Q: How can a small binder grip a surface that mixes aromatic rings, proline-rich loops and charged side chains? The site is on an AAA family ATPase from Rhodobacterales, and the sequence may cover just one domain.

Target: MLVLSAAPFRVLITGASGSGTSSLARALASALSSQVFDADDIFWCPSDPPFVTKRLVADRLKLMEALFLPRRDWIFAGSVMGWGHSITPRLTHAIFLTLDADTRMARLRERERQRMGDLSRLSNFEAAAHQGFMDWAASYDDPDFAGRNRTHHDAFLAGLPCPVIHLDSAIPEPDLLAQAIAALDAGGRST

Starting minibinder: MKHFTLETAEGFSPGDITPEQLEAFKRIAKYMRENPEVTKQDRADYAHQAYRVIVALAEKRRRQ

In silico complex, binder last:
Amino acid sequence: MLVLSAAPFRVLITGASGSGTSSLARALASALSSQVFDADDIFWCPSDPPFVTKRLVADRLKLMEALFLPRRDWIFAGSVMGWGHSITPRLTHAIFLTLDADTRMARLRERERQRMGDLSRLSNFEAAAHQGFMDWAASYDDPDFAGRNRTHHDAFLAGLPCPVIHLDSAIPEPDLLAQAIAALDAGGRST
Amino acid sequence: MKHFTLETAEGFSPGDITPEQLEAFKRIAKYMRENPEVTKQDRADYAHQAYRVIVALAEKRRRQ
């Protein structure tokens, strides 16, 4: 039993693709006896295959309000950039995971290889999509990239009305979790 | 073309994606990837979305 309930926590965990945000969010929720809510479950309508149909922005906000936003404590993993700025007054903390580009891209390559299986067996469509994703992910550190990049993340974080905890996700996850917990305690969680 | 999906203006219902709808998604993803007049933001968004779909299909094949 962890005694971390003296002050509320409503935490956004975000970072570049390959930085480990979902993994940290699950570990933190377990340690705090709380729940994680994932941006993917909010952003996308359920479908088979998944990720085909975007949920309307108004419906995303209604869903979050119905599920968790009024709660004292919650952990949200992912990004609200471009659609969910209205939830940011509810945050007590943001955790931003950073990782050097070479390490991040190496982790992404291996993760995607494991997910996709034998890359030589991909259809033309699948191969093009995989290459497009790898190019997209590599552009995160390009300040002129129009999509999700470090510059846009920095601007989003600078506008937050709550403390932002910066963590380097190169370290082993148990140590990363310990740092996250310590930062939540040291920052003096408040309403 | 801000919030492109397989959804048509009037008839699409989330949940069940027919083979015809999936082929339409692929065609549009190819268009977004290849057309230089598509905005950089839309191209990036569709590249990411298309990849998420193929990963899900690949994971389904591995579990079968």
């Amino acid at each position: 039993m962890l005694v971390l309930s003296a002050a509320p926590f409503r935490v956004l965990i975000t970072g570049a693709s390959g930085s480990g945000t979902s993994s940290l969010a699950r570990a933190l929720a377990s340690a705090l006896s709380s729940q994680v809510f994932d941006a993917d479950d909010i952003f996308w309508c359920p479908s088979d295959p998944p990720f085909v149909t975007k949920r309307l922005v108004a419906d995303r906000l209604k869903l979050m309000e119905a599920l968790f936003l009024p709660r004292r404590d919650w952990i949200f993993a992912g990004s609200v950039m471009g659609w969910g700025h209205s939830i940011t007054p509810r945050l007590t903390h943001a955790i931003f995971l950073t990782l050097d580009a070479d390490t991040r891209m190496a982790r992404l390559r291996e993760r995607e290889r494991q997910r996709m299986g034998d890359l030589s067996r991909l259809s033309n469509f699948e191969a093009a999509a995989h290459q497009g994703f790898m190019d997209w992910a590599a552009s995160y550190d390009d300040p002129d990239f129009a999509g999700r990049n470090r510059t846009h993340h920095d601007a989003f974080l600078a506008g937050l009305p709550c403390p932002v905890i910066h963590l380097d996700s190169a370290i082993p996850e148990p140590d990363l979790l310990a740092q996250a917990i310590a930062a939540l305690d040291a920052g003096g969680r408040s309403t | 073309m801000k919030h492109f999906t397989l959804e048509t203006a009037e008839g699409f219902s989330p949940g069940d994606i027919t083979p015809e709808q999936l082929e339409a998604f692929k065609r549009i993803a190819k268009y977004m990837r290849e057309n230089p007049e598509v905005t950089k933001q839309d191209r990036a968004d569709y590249a990411h979305q298309a990849y998420r779909v193929i990963v899900a299909l690949a994971e389904k094949r591995r579990r079968q």

A: It has to cover greasy patches while giving nearby charges suitable partners. Every structure and outcome here is a model's prediction, with no binding measured.

Q: The first trial is R52->G. The binder's R52, on its third helix, forms a salt bridge with target D40 and lies against target F51. What happens?

A: By the model, the variant is much less likely to bind than the starting design, and it has no reliable placement. Glycine gives up both the charge and the side chain, and may also loosen the helix.

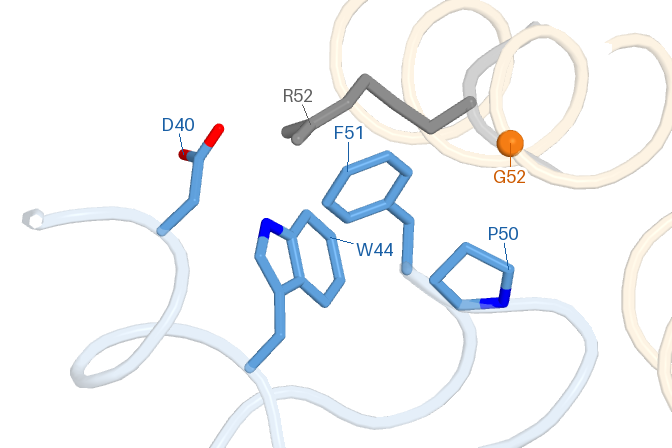
R52->G near target D40, W44 and F51, with the old side chain gray, the new one orange and target residues blue. Here and below, any dashes link polar atoms that lie close in one sampled model; the text goes by what most predictions agree on, which may be fewer bonds.

Q: What about V53->M? This binder valine nestles against the target loop at P49, F51 and V52.

A: Binding becomes far less likely in the prediction, with no dependable pose. Methionine is also hydrophobic, but may be too long for the space.

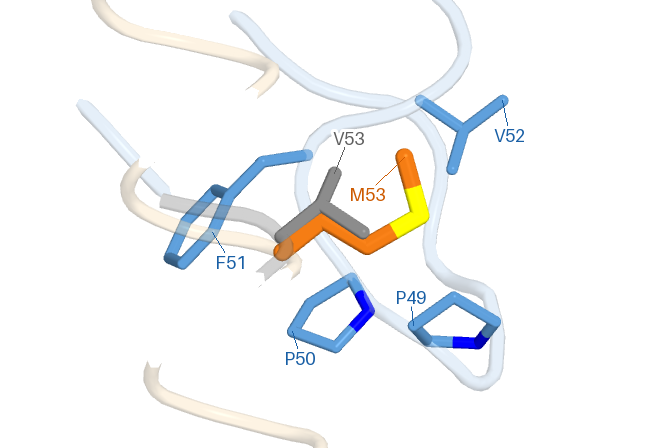
V53->M beside target P49, P50, F51 and V52.

Q: Further along that helix, binder K60 forms a salt bridge with target D48. How does K60->F fare?

A: The model finds it much less likely to bind and cannot place it with confidence. A neutral ring presumably leaves the carboxylate without its partner.

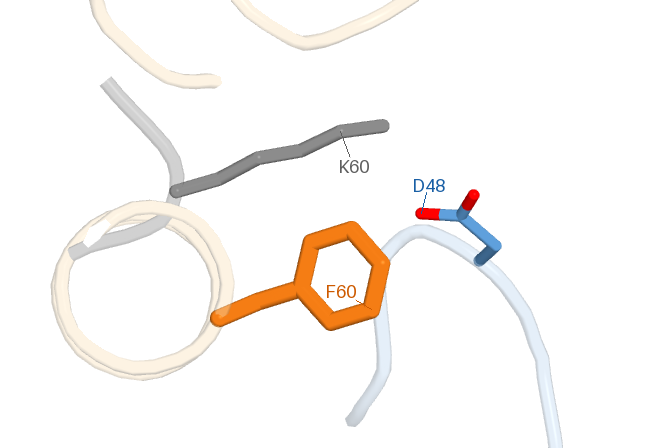
K60->F beside target D48.

Q: And H3->F, in the binder's opening loop, where histidine has no consistent target contact?

A: The predicted chance of binding is about the same, so the edit is not kept. Phenylalanine finds no lasting partner either. Elsewhere, binder E7 meets target L56 and binder G11 makes backbone hydrogen bonds to target R55 and D59, without evident benefit.

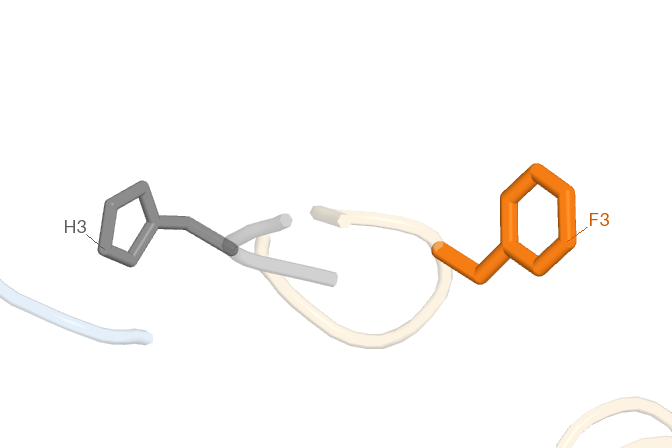
H3->F, with the old binder overlaid on the new pose and no target residue near enough to draw.

Q: Binder L6, in the first helix, also lacks a regular contact. What does L6->M do?

A: It leaves the design about as likely to bind, by the model, and is set aside. Methionine makes no stable contact either, which probably explains the indifference.

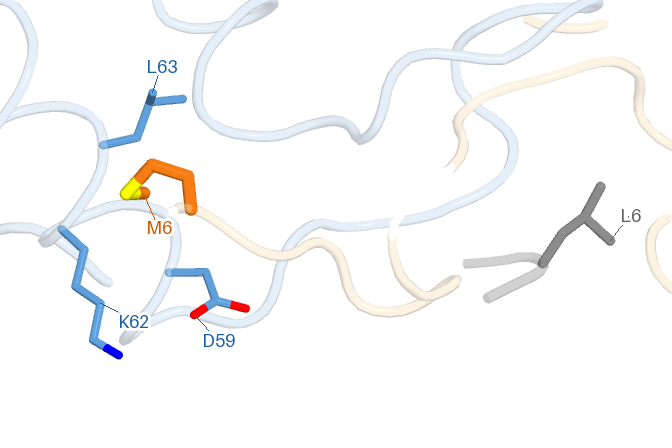
L6->M near target D59, K62 and L63, with the old binder overlaid on the new pose.

Q: Back at binder V53, against target P49, F51 and V52, what comes of V53->T?

A: This variant is predicted to be far less likely to bind, and its pose is uncertain. Threonine keeps valine's shape but trades a methyl for a hydroxyl. Together with methionine, it suggests that the spot needs both compactness and a nonpolar surface.

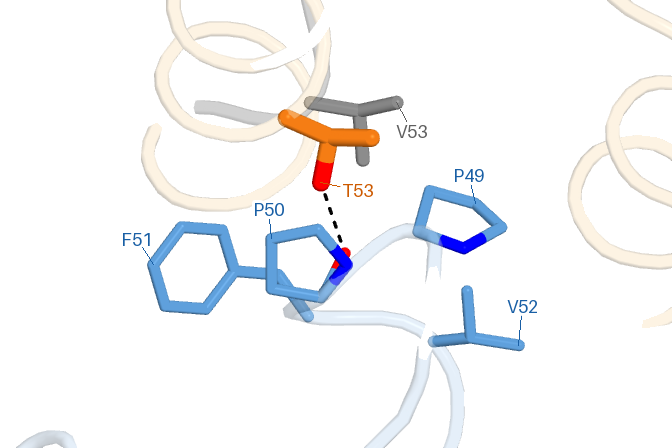
V53->T beside target P49, P50, F51 and V52.

Q: How about A58->P, where the binder's third helix rests on target M116?

A: The model rates it less likely to bind and gives no trustworthy pose. Proline lacks the backbone NH that a helix uses for hydrogen bonding, so it may distort this stretch.

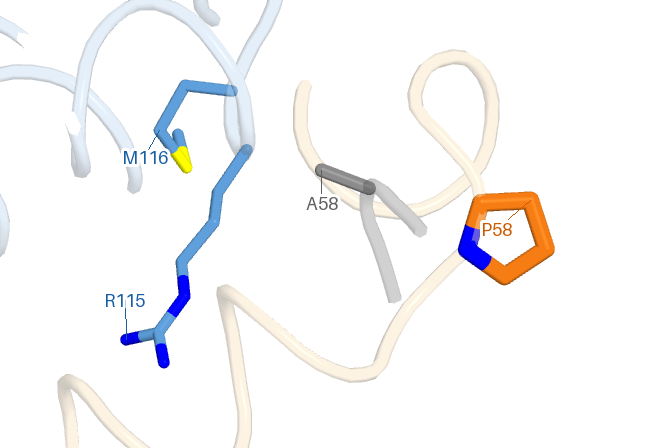
A58->P near target R115 and M116, with the variant overlaid on the earlier design's pose.

Q: R52->S puts a small polar group in place of the binder arginine that touches target D40 and F51. The result?

A: Much less likely to bind, by the model, with no settled arrangement. Serine can hydrogen bond, but it is uncharged and probably too short to reach the aspartate.

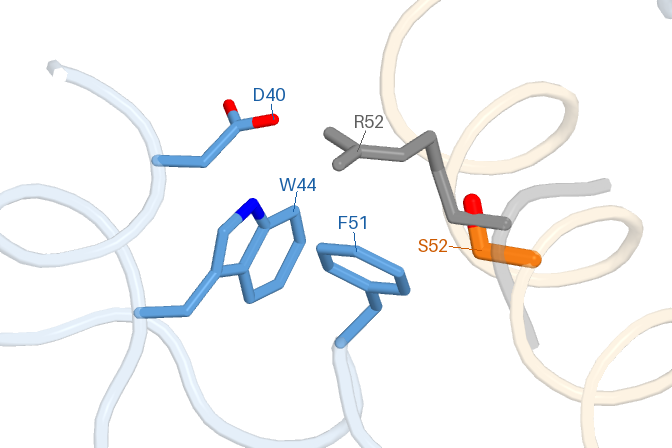
R52->S near target D40, W44 and F51.

Q: What does K60->V do to the binder, given the lysine's pairing with target D48?

A: Its predicted chance of binding drops sharply, and the placement is unreliable. A small and a large hydrophobic residue both do poorly here, which points to the lost charge.

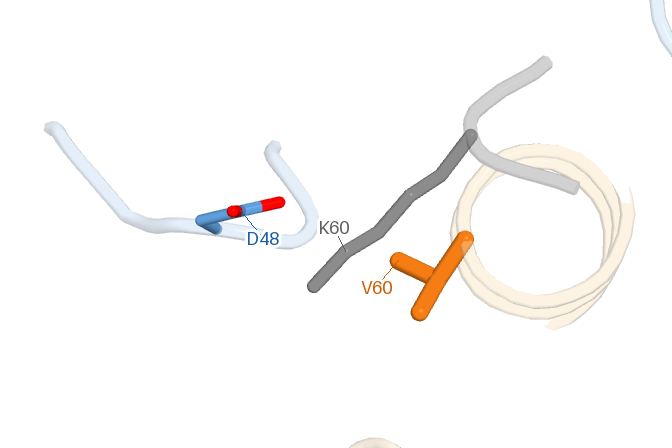
K60->V beside target D48.

Q: And R52->V, again replacing the binder's link to target D40 and F51?

A: The model makes binding far less likely and offers no convincing pose. Glycine, serine and valine all lack arginine's reach and charge, so either or both may matter. The starting design remains the best design so far.

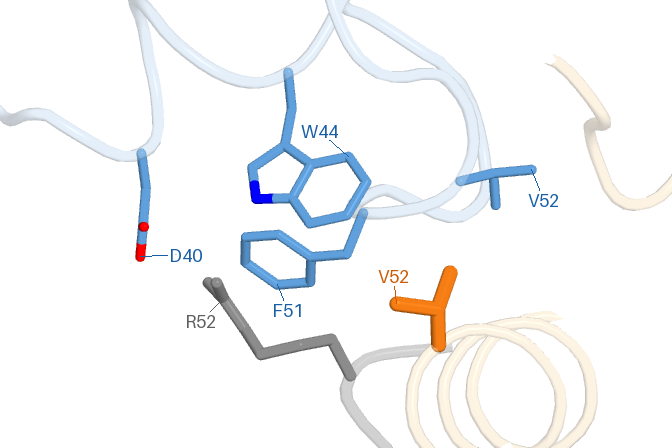
R52->V near target D40, W44, F51 and V52.

Q: On the binder's second helix, K26 leans on target F125. What follows from K26->R?

A: The design is much more likely to bind, by the model, and becomes the best design so far. The pose shifts, and arginine itself holds no persistent target contact. Binder F4 gains target A128 and A129, binder F12 gains target N124, and binder I17 leaves target S47, D48 and P49. The benefit may come from this rearrangement, though the contacts do not explain why arginine brings it about.

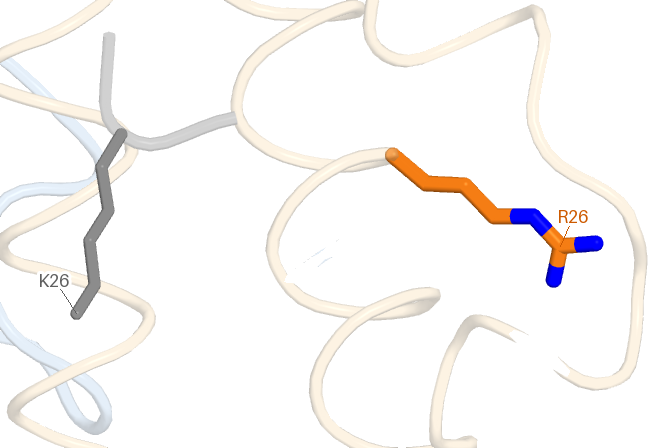
K26->R, with the old binder overlaid on the new pose and no target residue within drawing range.

Q: With R26 carried forward, the binder's loop residue F4 touches target F125, A128 and A129. What about F4->M?

A: Predicted binding is about as likely as for the best design so far, so F4 stays. Methionine keeps target F125 and A129 but loses A128, suggesting that a flexible hydrophobic chain can do much of the ring's work.

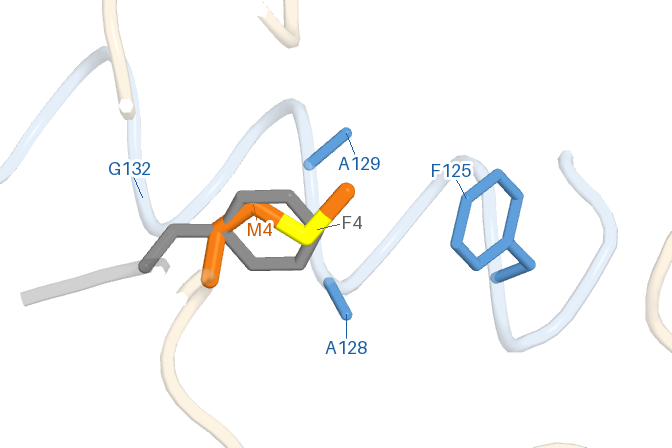
F4->M near target F125, A128, A129 and G132.

Q: Binder A56, on the third helix, sits against target P50. How does A56->Q turn out?

A: The variant is far less likely to bind, according to the model, and has no well-defined pose. A longer, polar side chain probably cannot fit where the helix passes close to the proline.

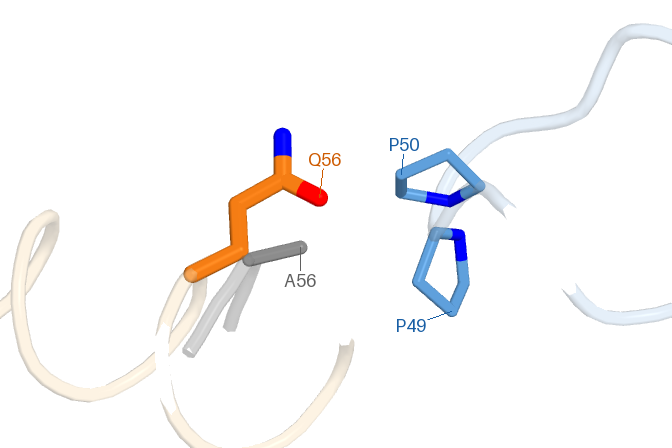
A56->Q beside target P49 and P50.

Q: The binder's loop residue I17 now contacts target F125. What is the effect of I17->M?

A: By the model, it is more likely to bind, making this the best design so far. Methionine still touches target F125, while binder D16 loses a backbone hydrogen bond to target S123 and its contact with target N124. An unbranched chain may settle better against the ring, but the contacts alone do not account for the gain.

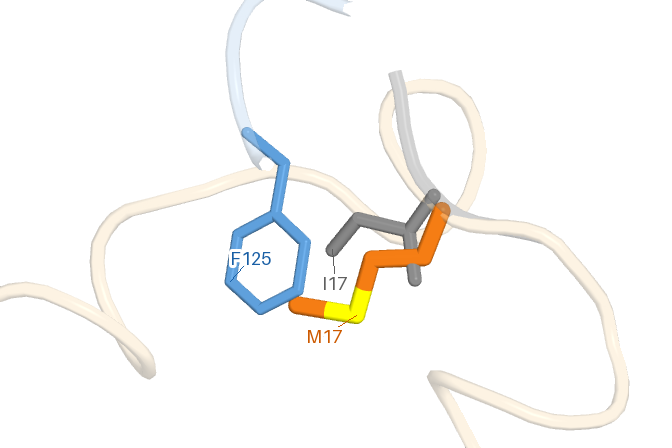
I17->M beside target F125.

Q: On the design carrying R26 and M17, what does K40->L do? This binder lysine, on the third helix, touches target A146.

A: The modelled likelihood of binding hardly moves, and lysine is retained. Leucine touches the same alanine, so this contact seems to need no charge.

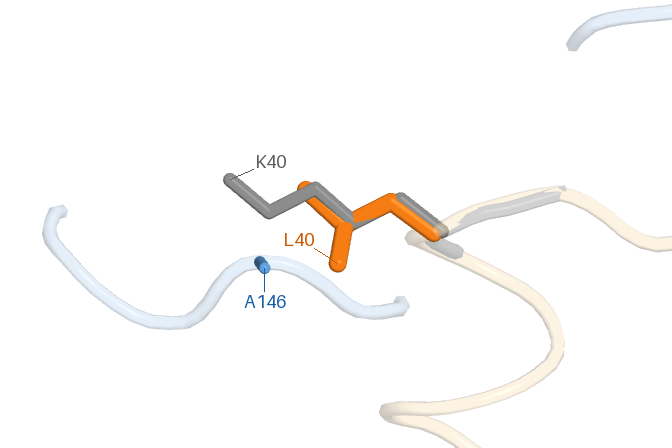
K40->L beside target A146.

Q: Which design is best overall?

A: The one carrying K26->R and I17->M. It is predicted to be far more likely to bind than the start, and its modelled interface is confident.

Final design: MKHFTLETAEGFSPGDMTPEQLEAFRRIAKYMRENPEVTKQDRADYAHQAYRVIVALAEKRRRQ

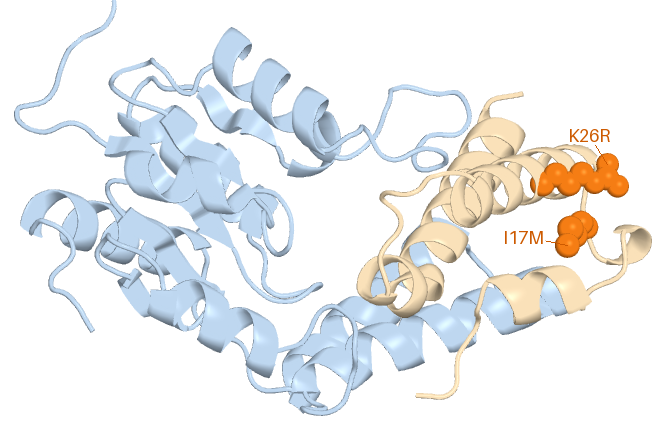
The final complex, with the target pale blue, the binder pale orange and side chains that differ from the start as orange spheres.

Q: What does this target want from a binder?

A: The predictions favor a helix that combines charge pairing with close hydrophobic fit. Binder R52 and K60 supply long, positive side chains for target D40 and D48. Binder V53 and A56 supply compact, nonpolar ones for the target loop at P49, P50 and F51, while binder A58 rests on target M116.

On that helix, binder H48 meets target F133 and W136, binder Y51 hydrogen bonds to target E112, and binder R61 pairs with target E126, though no edit tests these. Hydrophobic binder residues F4, F12, M17 and F25 cover the target patch around F125 and A128. Methionine is favored at binder position 17 and arginine at 26, the latter apparently indirectly.

The predictions argue against neutral replacements at binder positions 52 and 60, longer or polar side chains at 53, glutamine at 56, and proline within the contact helix.